Side-chain swaps in a nanobody against a flavodoxin-like protein

The target was a flavodoxin-like domain-containing protein from Ligilactobacillus pobuzihii.

Target sequence: MIAVRYSSKSGNTEKVANLIGEKLGVKAASIEEPLPDKADKLYLGGAVHGKMYADLRKYAEKIDPSQVDEVFMFGTSGGAFSIKTEFTKALDKSGVKIGDESLFLHGFAPKIKADLNDKQVEELTAFVDATK

Starting nanobody, numbered sequentially along the chain: QVQLQESGGGLVQAGGSLRLSCAASGSISGFNEMDWDRQAPGKQRELVATIISDGSTGYADSVKGRFTISRDNAKNTVYLQMNSLKPEDTAVYYCNAYRIDDDDKEYLYWGQGTQVTVSS

Structure prediction before any mutation:
């Protein structure tokens, strides 16, 4: 079973998560939505605007490796920086397997929704194709 | 609480340069991110340039190599140096400042914008 979960304050990460879910044939939901009893793959994402959000960090730290086999990280930010290092550290505390592929898209200002450009859609599609 | 005021916009010929300033009424050192956005008529507002608390920067593909964001914490000011301007850069440019606390409460402040018009 595949799950897509996000923590989103501005809606941009939610939009990315929804597109990932669309390409996987599953409904994306917030991290507040319970996971299925068993998830082979969890696509987990959040935004960064200079700091990783506390709710995403706490969620990642508490993932049950018996419930989730593998996590693929994704996120949005303003510039070419990401929470990948902090996200990896949080996931390492839970002991879940972290997938080799991740997707971090840039150009998203806080509280301003923006559409993905064609290059970003291609990057997202390649990410999904490589991880599904 | 914190007020942001943009300045330095105007009319410029294609190929020219402008420097925008965003002056804050208080300290900018506490913000996690400060951005320049722009909005052209009939288009969505888009991120142009960003700078975060550790000094790392980012740029929209359309301006990379031509625009430079910088900040001066002592003057509580963020700058956008715009070189090699094109008619497509015509827009209202907005400064914003963003902070999120340890409880994920967000604090977002906006300037009123400054018009940049690039003539062909």

All structures and effects on binding described here came from computational prediction, not from experiment.

1. The first candidate carried I52->S in the binder's CDR2 and was predicted to bind about as well as the starting design, which remained the baseline. Isoleucine had rested against target G50 and F81, whereas the smaller, polar serine only grazed F81. That packing apparently contributed little.

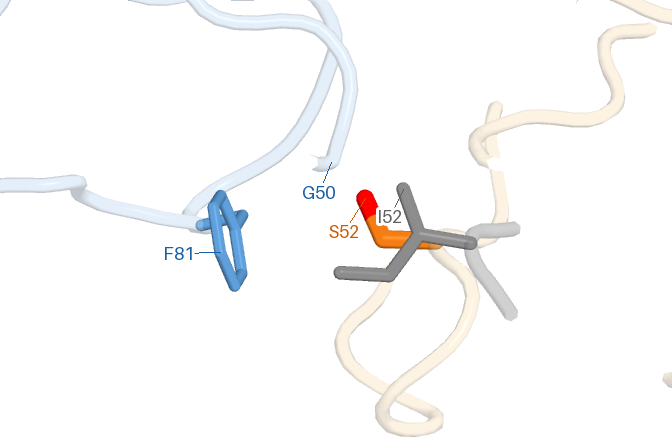
The I52->S swap beside target G50 and F81, with the old side chain gray, the new one orange and target residues blue. Each close-up shows one of several predicted models, with close polar atoms joined by dashes; the text counts only contacts that most of the models share.

2. Two CDR3 swaps, Y98->V and L108->P, were together predicted to impair binding. Binder Y98 had packed against target H49 and P110 and hydrogen-bonded to Y53, while binder L108 had met target K111. The candidate could not be placed reliably on the target. Loss of the tyrosine or proline's constraint on the backbone could have been responsible.

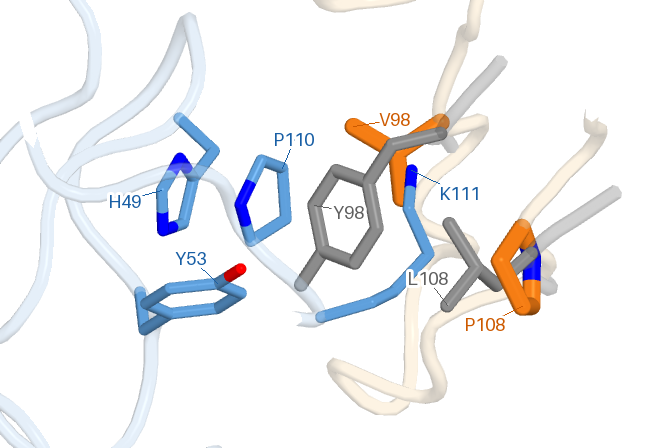
Y98->V and L108->P with target H49, Y53, P110 and K111.

3. With N32->R in CDR1 and Y98->H in CDR3, the candidate underperformed severely in silico. Binder N32 had lain against target G50, but no dependable binding geometry emerged for the new residues. Histidine may have been too short to stand in for tyrosine, and arginine may have been unwelcome near the positive target K51.

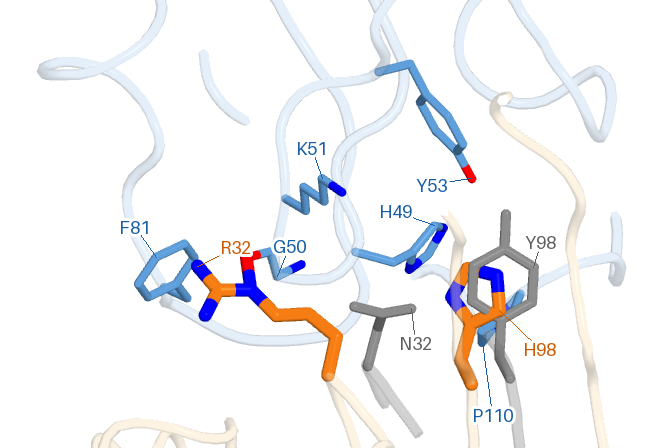
N32->R and Y98->H with target H49, G50, K51, Y53 and P110.

4. Combining D35->Y in CDR1 with L108->Y in CDR3 was predicted to improve binding. Binder D35 had scarcely reached target A109 and P110, whereas Y35 packed against both and hydrogen-bonded to the P110 backbone. Binder Y108 kept leucine's contact with target K111. The new contacts suggested a benefit from the longer reach at position 35, although neither swap was tested alone. Both entered the baseline.

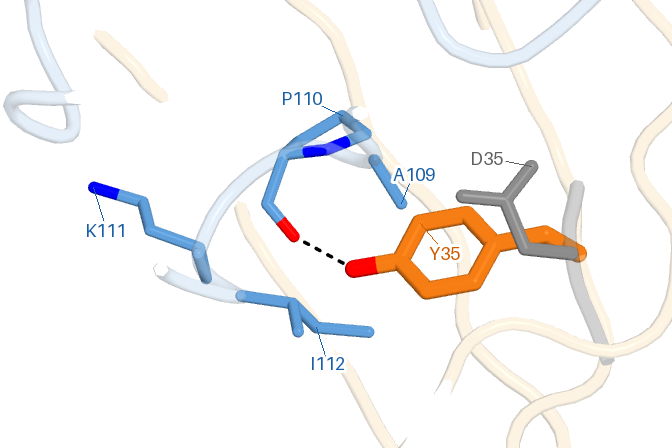
D35->Y with target A109, P110, K111 and I112.

5. The CDR2 swaps I52->V and T57->Q left predicted binding essentially unchanged and were not kept. Valine gave up isoleucine's packing and only brushed target G50. Binder T57 had skimmed target G79 and A80, and glutamine skimmed only A80. Position 52 again appeared to tolerate a smaller side chain.

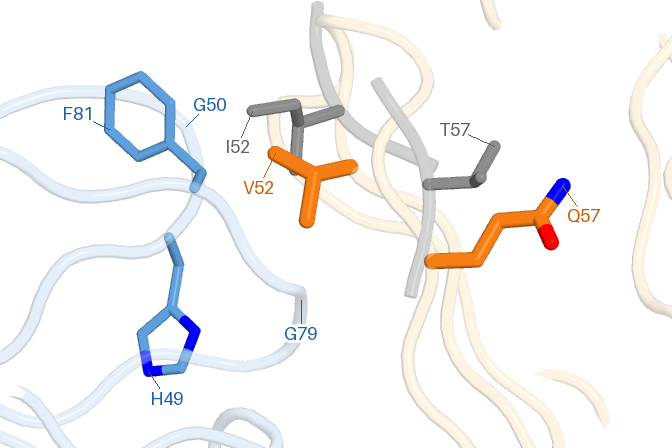
I52->V and T57->Q with target G50, G79 and F81.

6. After I100->W and D101->M in CDR3, the modelled interface deteriorated. Binder I100 had packed against target K51 and Y53, with a backbone hydrogen bond to K51, while binder D101 had hardly touched that lysine. The new complex was too uncertain to interpret. Tryptophan may have been too bulky, but the methionine's effect could not be separated.

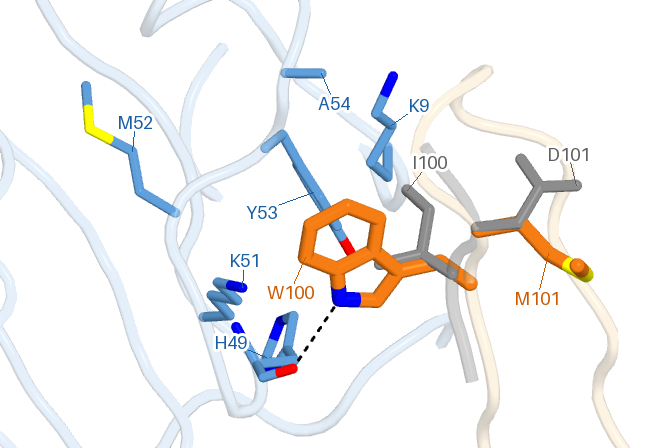
I100->W and D101->M with target K51, M52 and Y53.

7. A candidate bearing N32->R in CDR1 and D54->G in CDR2 was predicted to bind worse. Arginine settled against target G50, where asparagine had made only glancing contact in this baseline. Glycine lost aspartate's packing with target F81, and the hydrogen bond from binder Y35 to target P110 also disappeared. Positive charge near target K51 or a more flexible CDR2 might have shifted the fit.

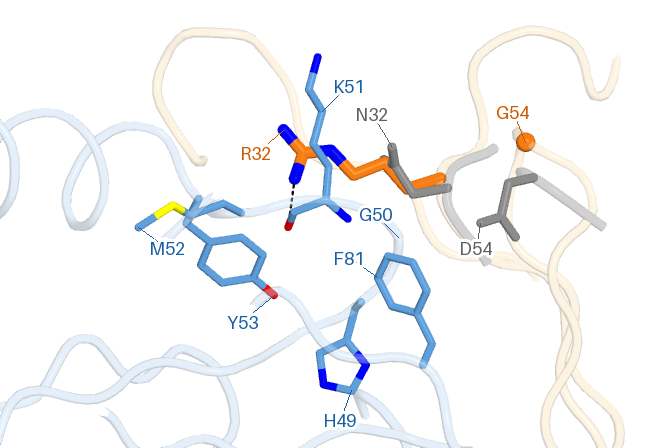
N32->R and D54->G with target G50, K51 and F81.

8. The single CDR2 swap D54->V outperformed the baseline in silico and was carried forward. Aspartate had lain against target F81. Valine made no persistent target contact, but binder T50 now packed against that ring. Removing a charge from beside a hydrophobic residue may have let CDR2 settle better, so any benefit appeared to be indirect.

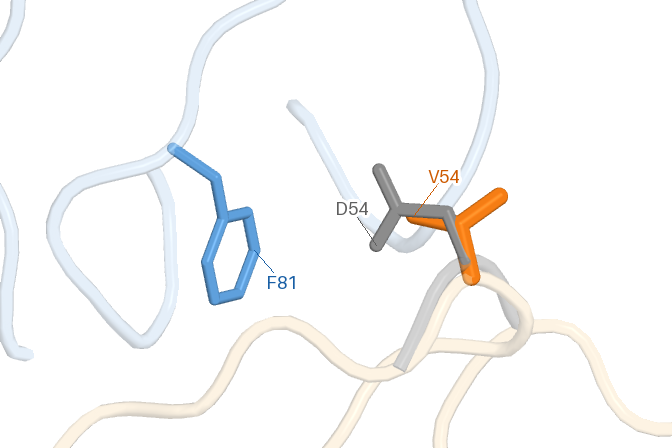
D54->V with target F81.

9. With N32->D in CDR1 and I100->F in CDR3, the modelled interface improved greatly. Binder D32 replaced asparagine's faint contacts with packing and a salt bridge to target K51. Binder F100 retained isoleucine's contacts with target K51 and Y53 and also reached M52. Together these gains seemingly outweighed the loss of binder D102's salt bridge to target K51 and binder D104's packing against target K9. Both swaps joined the baseline.

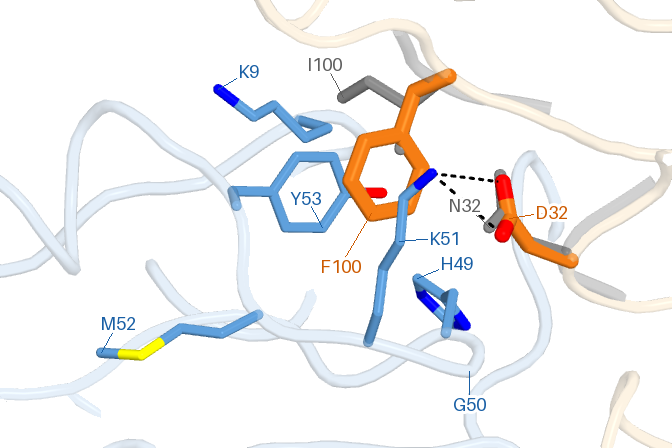
N32->D and I100->F with target K9, K51, M52 and Y53.

10. On its own, D104->N in CDR3 was predicted to impair binding. Aspartate had packed against target Y53 and A54 and hydrogen-bonded to the backbone of the helical A54 and D55. Asparagine kept only marginal contacts, and binder Y35 lost its hydrogen bond to target P110. A carboxylate is a strong acceptor for backbone NH groups, which probably mattered more than its repulsion by target D55.

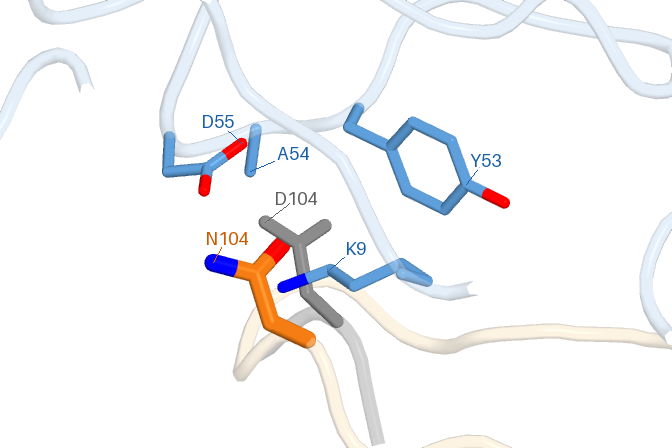
D104->N with target K9, Y53, A54 and D55.

11. The candidate with Y98->E and D104->T, both in CDR3, was predicted to bind far worse, and no trustworthy arrangement of the complex was found. Glutamate put a charge where a ring had covered target H49 and P110. Threonine removed the carboxylate that had engaged the backbone of target A54 and D55. Two anchors had plausibly been lost at once.

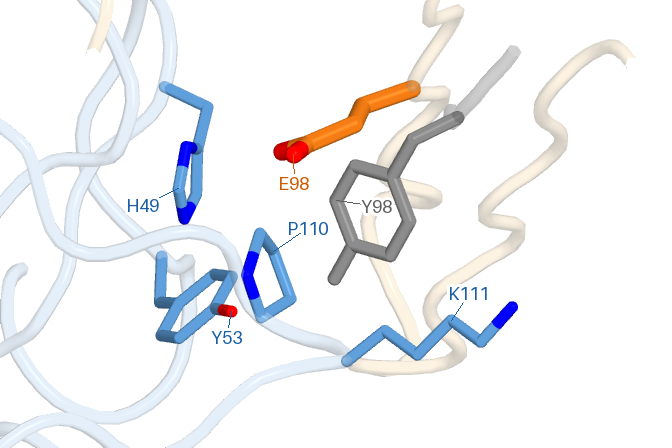
Y98->E with target H49, Y53, P110 and K111.

12. Pairing D32->N in CDR1 with F100->D in CDR3 made the modelled interface deteriorate sharply. The salt bridge to target K51 moved from binder position 32 to 100, but the ring's packing against target K51, M52 and Y53 vanished, as did the backbone hydrogen bond. Binder Y35 and L47 lost contacts too. A relocated charge pair apparently could not replace that nonpolar surface.

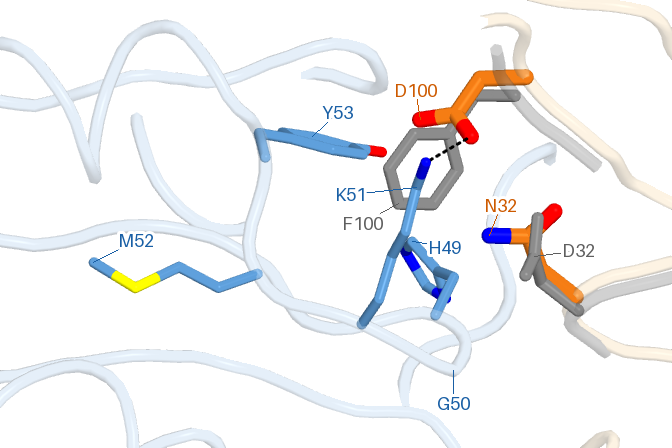
D32->N and F100->D with target K51, M52 and Y53.

13. The CDR3 swaps F100->Y and D102->Y were predicted to impair binding greatly. Binder Y100 gained contact with target H49 and another hydrogen bond to K51, but left M52, while binder position 102 stayed peripheral. Binder D32, L47 and T50 lost packing, although T57 gained a backbone hydrogen bond to target A80 and D104 a salt bridge to target K9. Accommodating the hydroxyl at 100 may have displaced the binder, though Y102 could also have contributed.

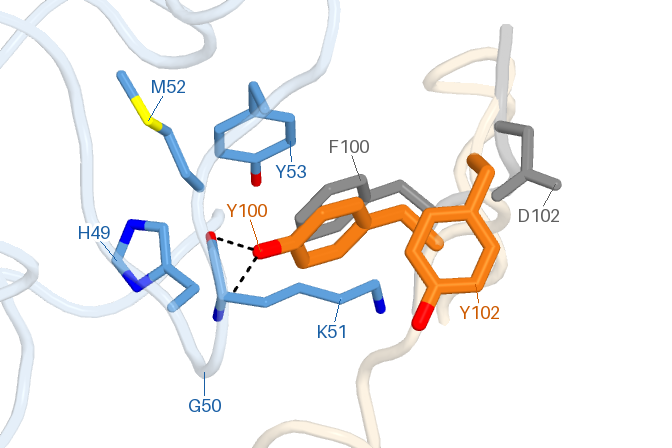
F100->Y and D102->Y with target H49, K51, M52 and Y53.

14. With Y35->F in CDR1 and F100->L in CDR3, the candidate underperformed by a wide margin in silico. Binder F35 still covered target A109, P110 and I112 but had no hydroxyl to bond to the P110 backbone, and binder L100 did not reach target M52. Binder D32 lost its salt bridge and Y98 its hydrogen bond. Added packing between binder E106 and target K111 apparently did not compensate.

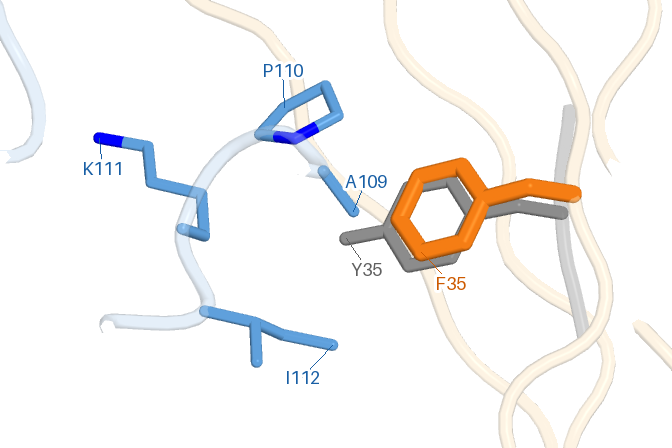
Y35->F with target A109, P110, K111 and I112.

15. Making Y98->L and F100->I in CDR3 gave a candidate predicted to bind much worse. Leucine preserved packing against target H49 and P110 but could not hydrogen-bond to Y53, and isoleucine lost target M52. Binder E106 traded its salt bridge with target K111 for contacts with Y53, and binder Y108 gained target P110. Aliphatic side chains seemed a poor substitute for this pair of rings.

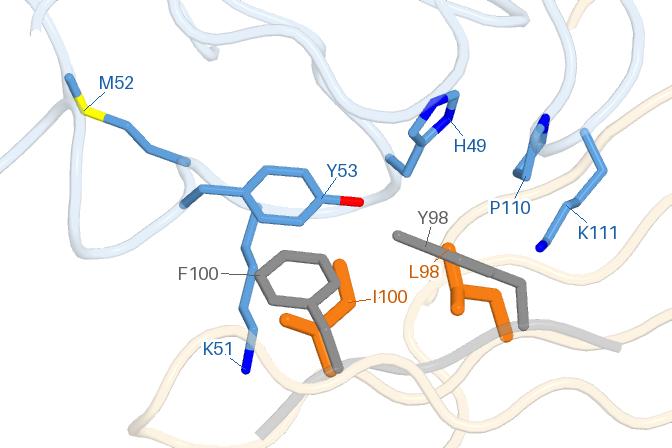
Y98->L and F100->I with target H49, M52, Y53 and P110.

The best design overall was candidate 9, which carried N32->D, D35->Y, D54->V, I100->F and L108->Y and was predicted to bind far better than the starting nanobody, with a confidently modelled interface.

Final sequence: QVQLQESGGGLVQAGGSLRLSCAASGSISGFDEMYWDRQAPGKQRELVATIISVGSTGYADSVKGRFTISRDNAKNTVYLQMNSLKPEDTAVYYCNAYRFDDDDKEYYYWGQGTQVTVSS

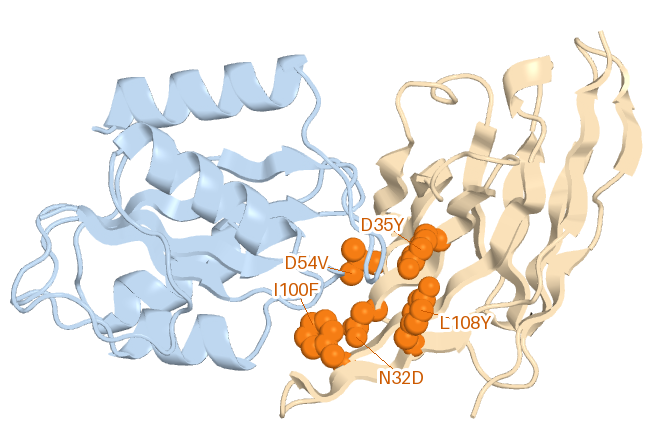
The final complex, with the target pale blue, the binder pale orange and side chains that differ from the start as orange spheres.

The predictions favored a binder that engaged two target loops, H49 to Y53 and A109 to I112, through aromatic rings and well-placed polar groups. Binder positions 35 and 98 suited tyrosine, which combined packing with hydrogen bonds to the target P110 backbone and Y53, respectively. Position 100 suited phenylalanine, the only residue there seen to reach target M52, alongside an aspartate at 32 to pair with target K51. These preferences were inferred from paired swaps. Single swaps supported aspartate over asparagine at binder 104, against the target helix backbone, and valine over aspartate at 54, near target F81. Binder E33, L47, T50, E106 and Y108 supplied further contacts, while position 52 tolerated smaller residues.

The predictions disfavored candidates that replaced binder Y98, removed the Y35 hydroxyl or the D104 charge, or put arginine at 32. They also disfavored those that exchanged F100 for a charged, aliphatic or hydroxyl-bearing residue, or placed tryptophan at that position.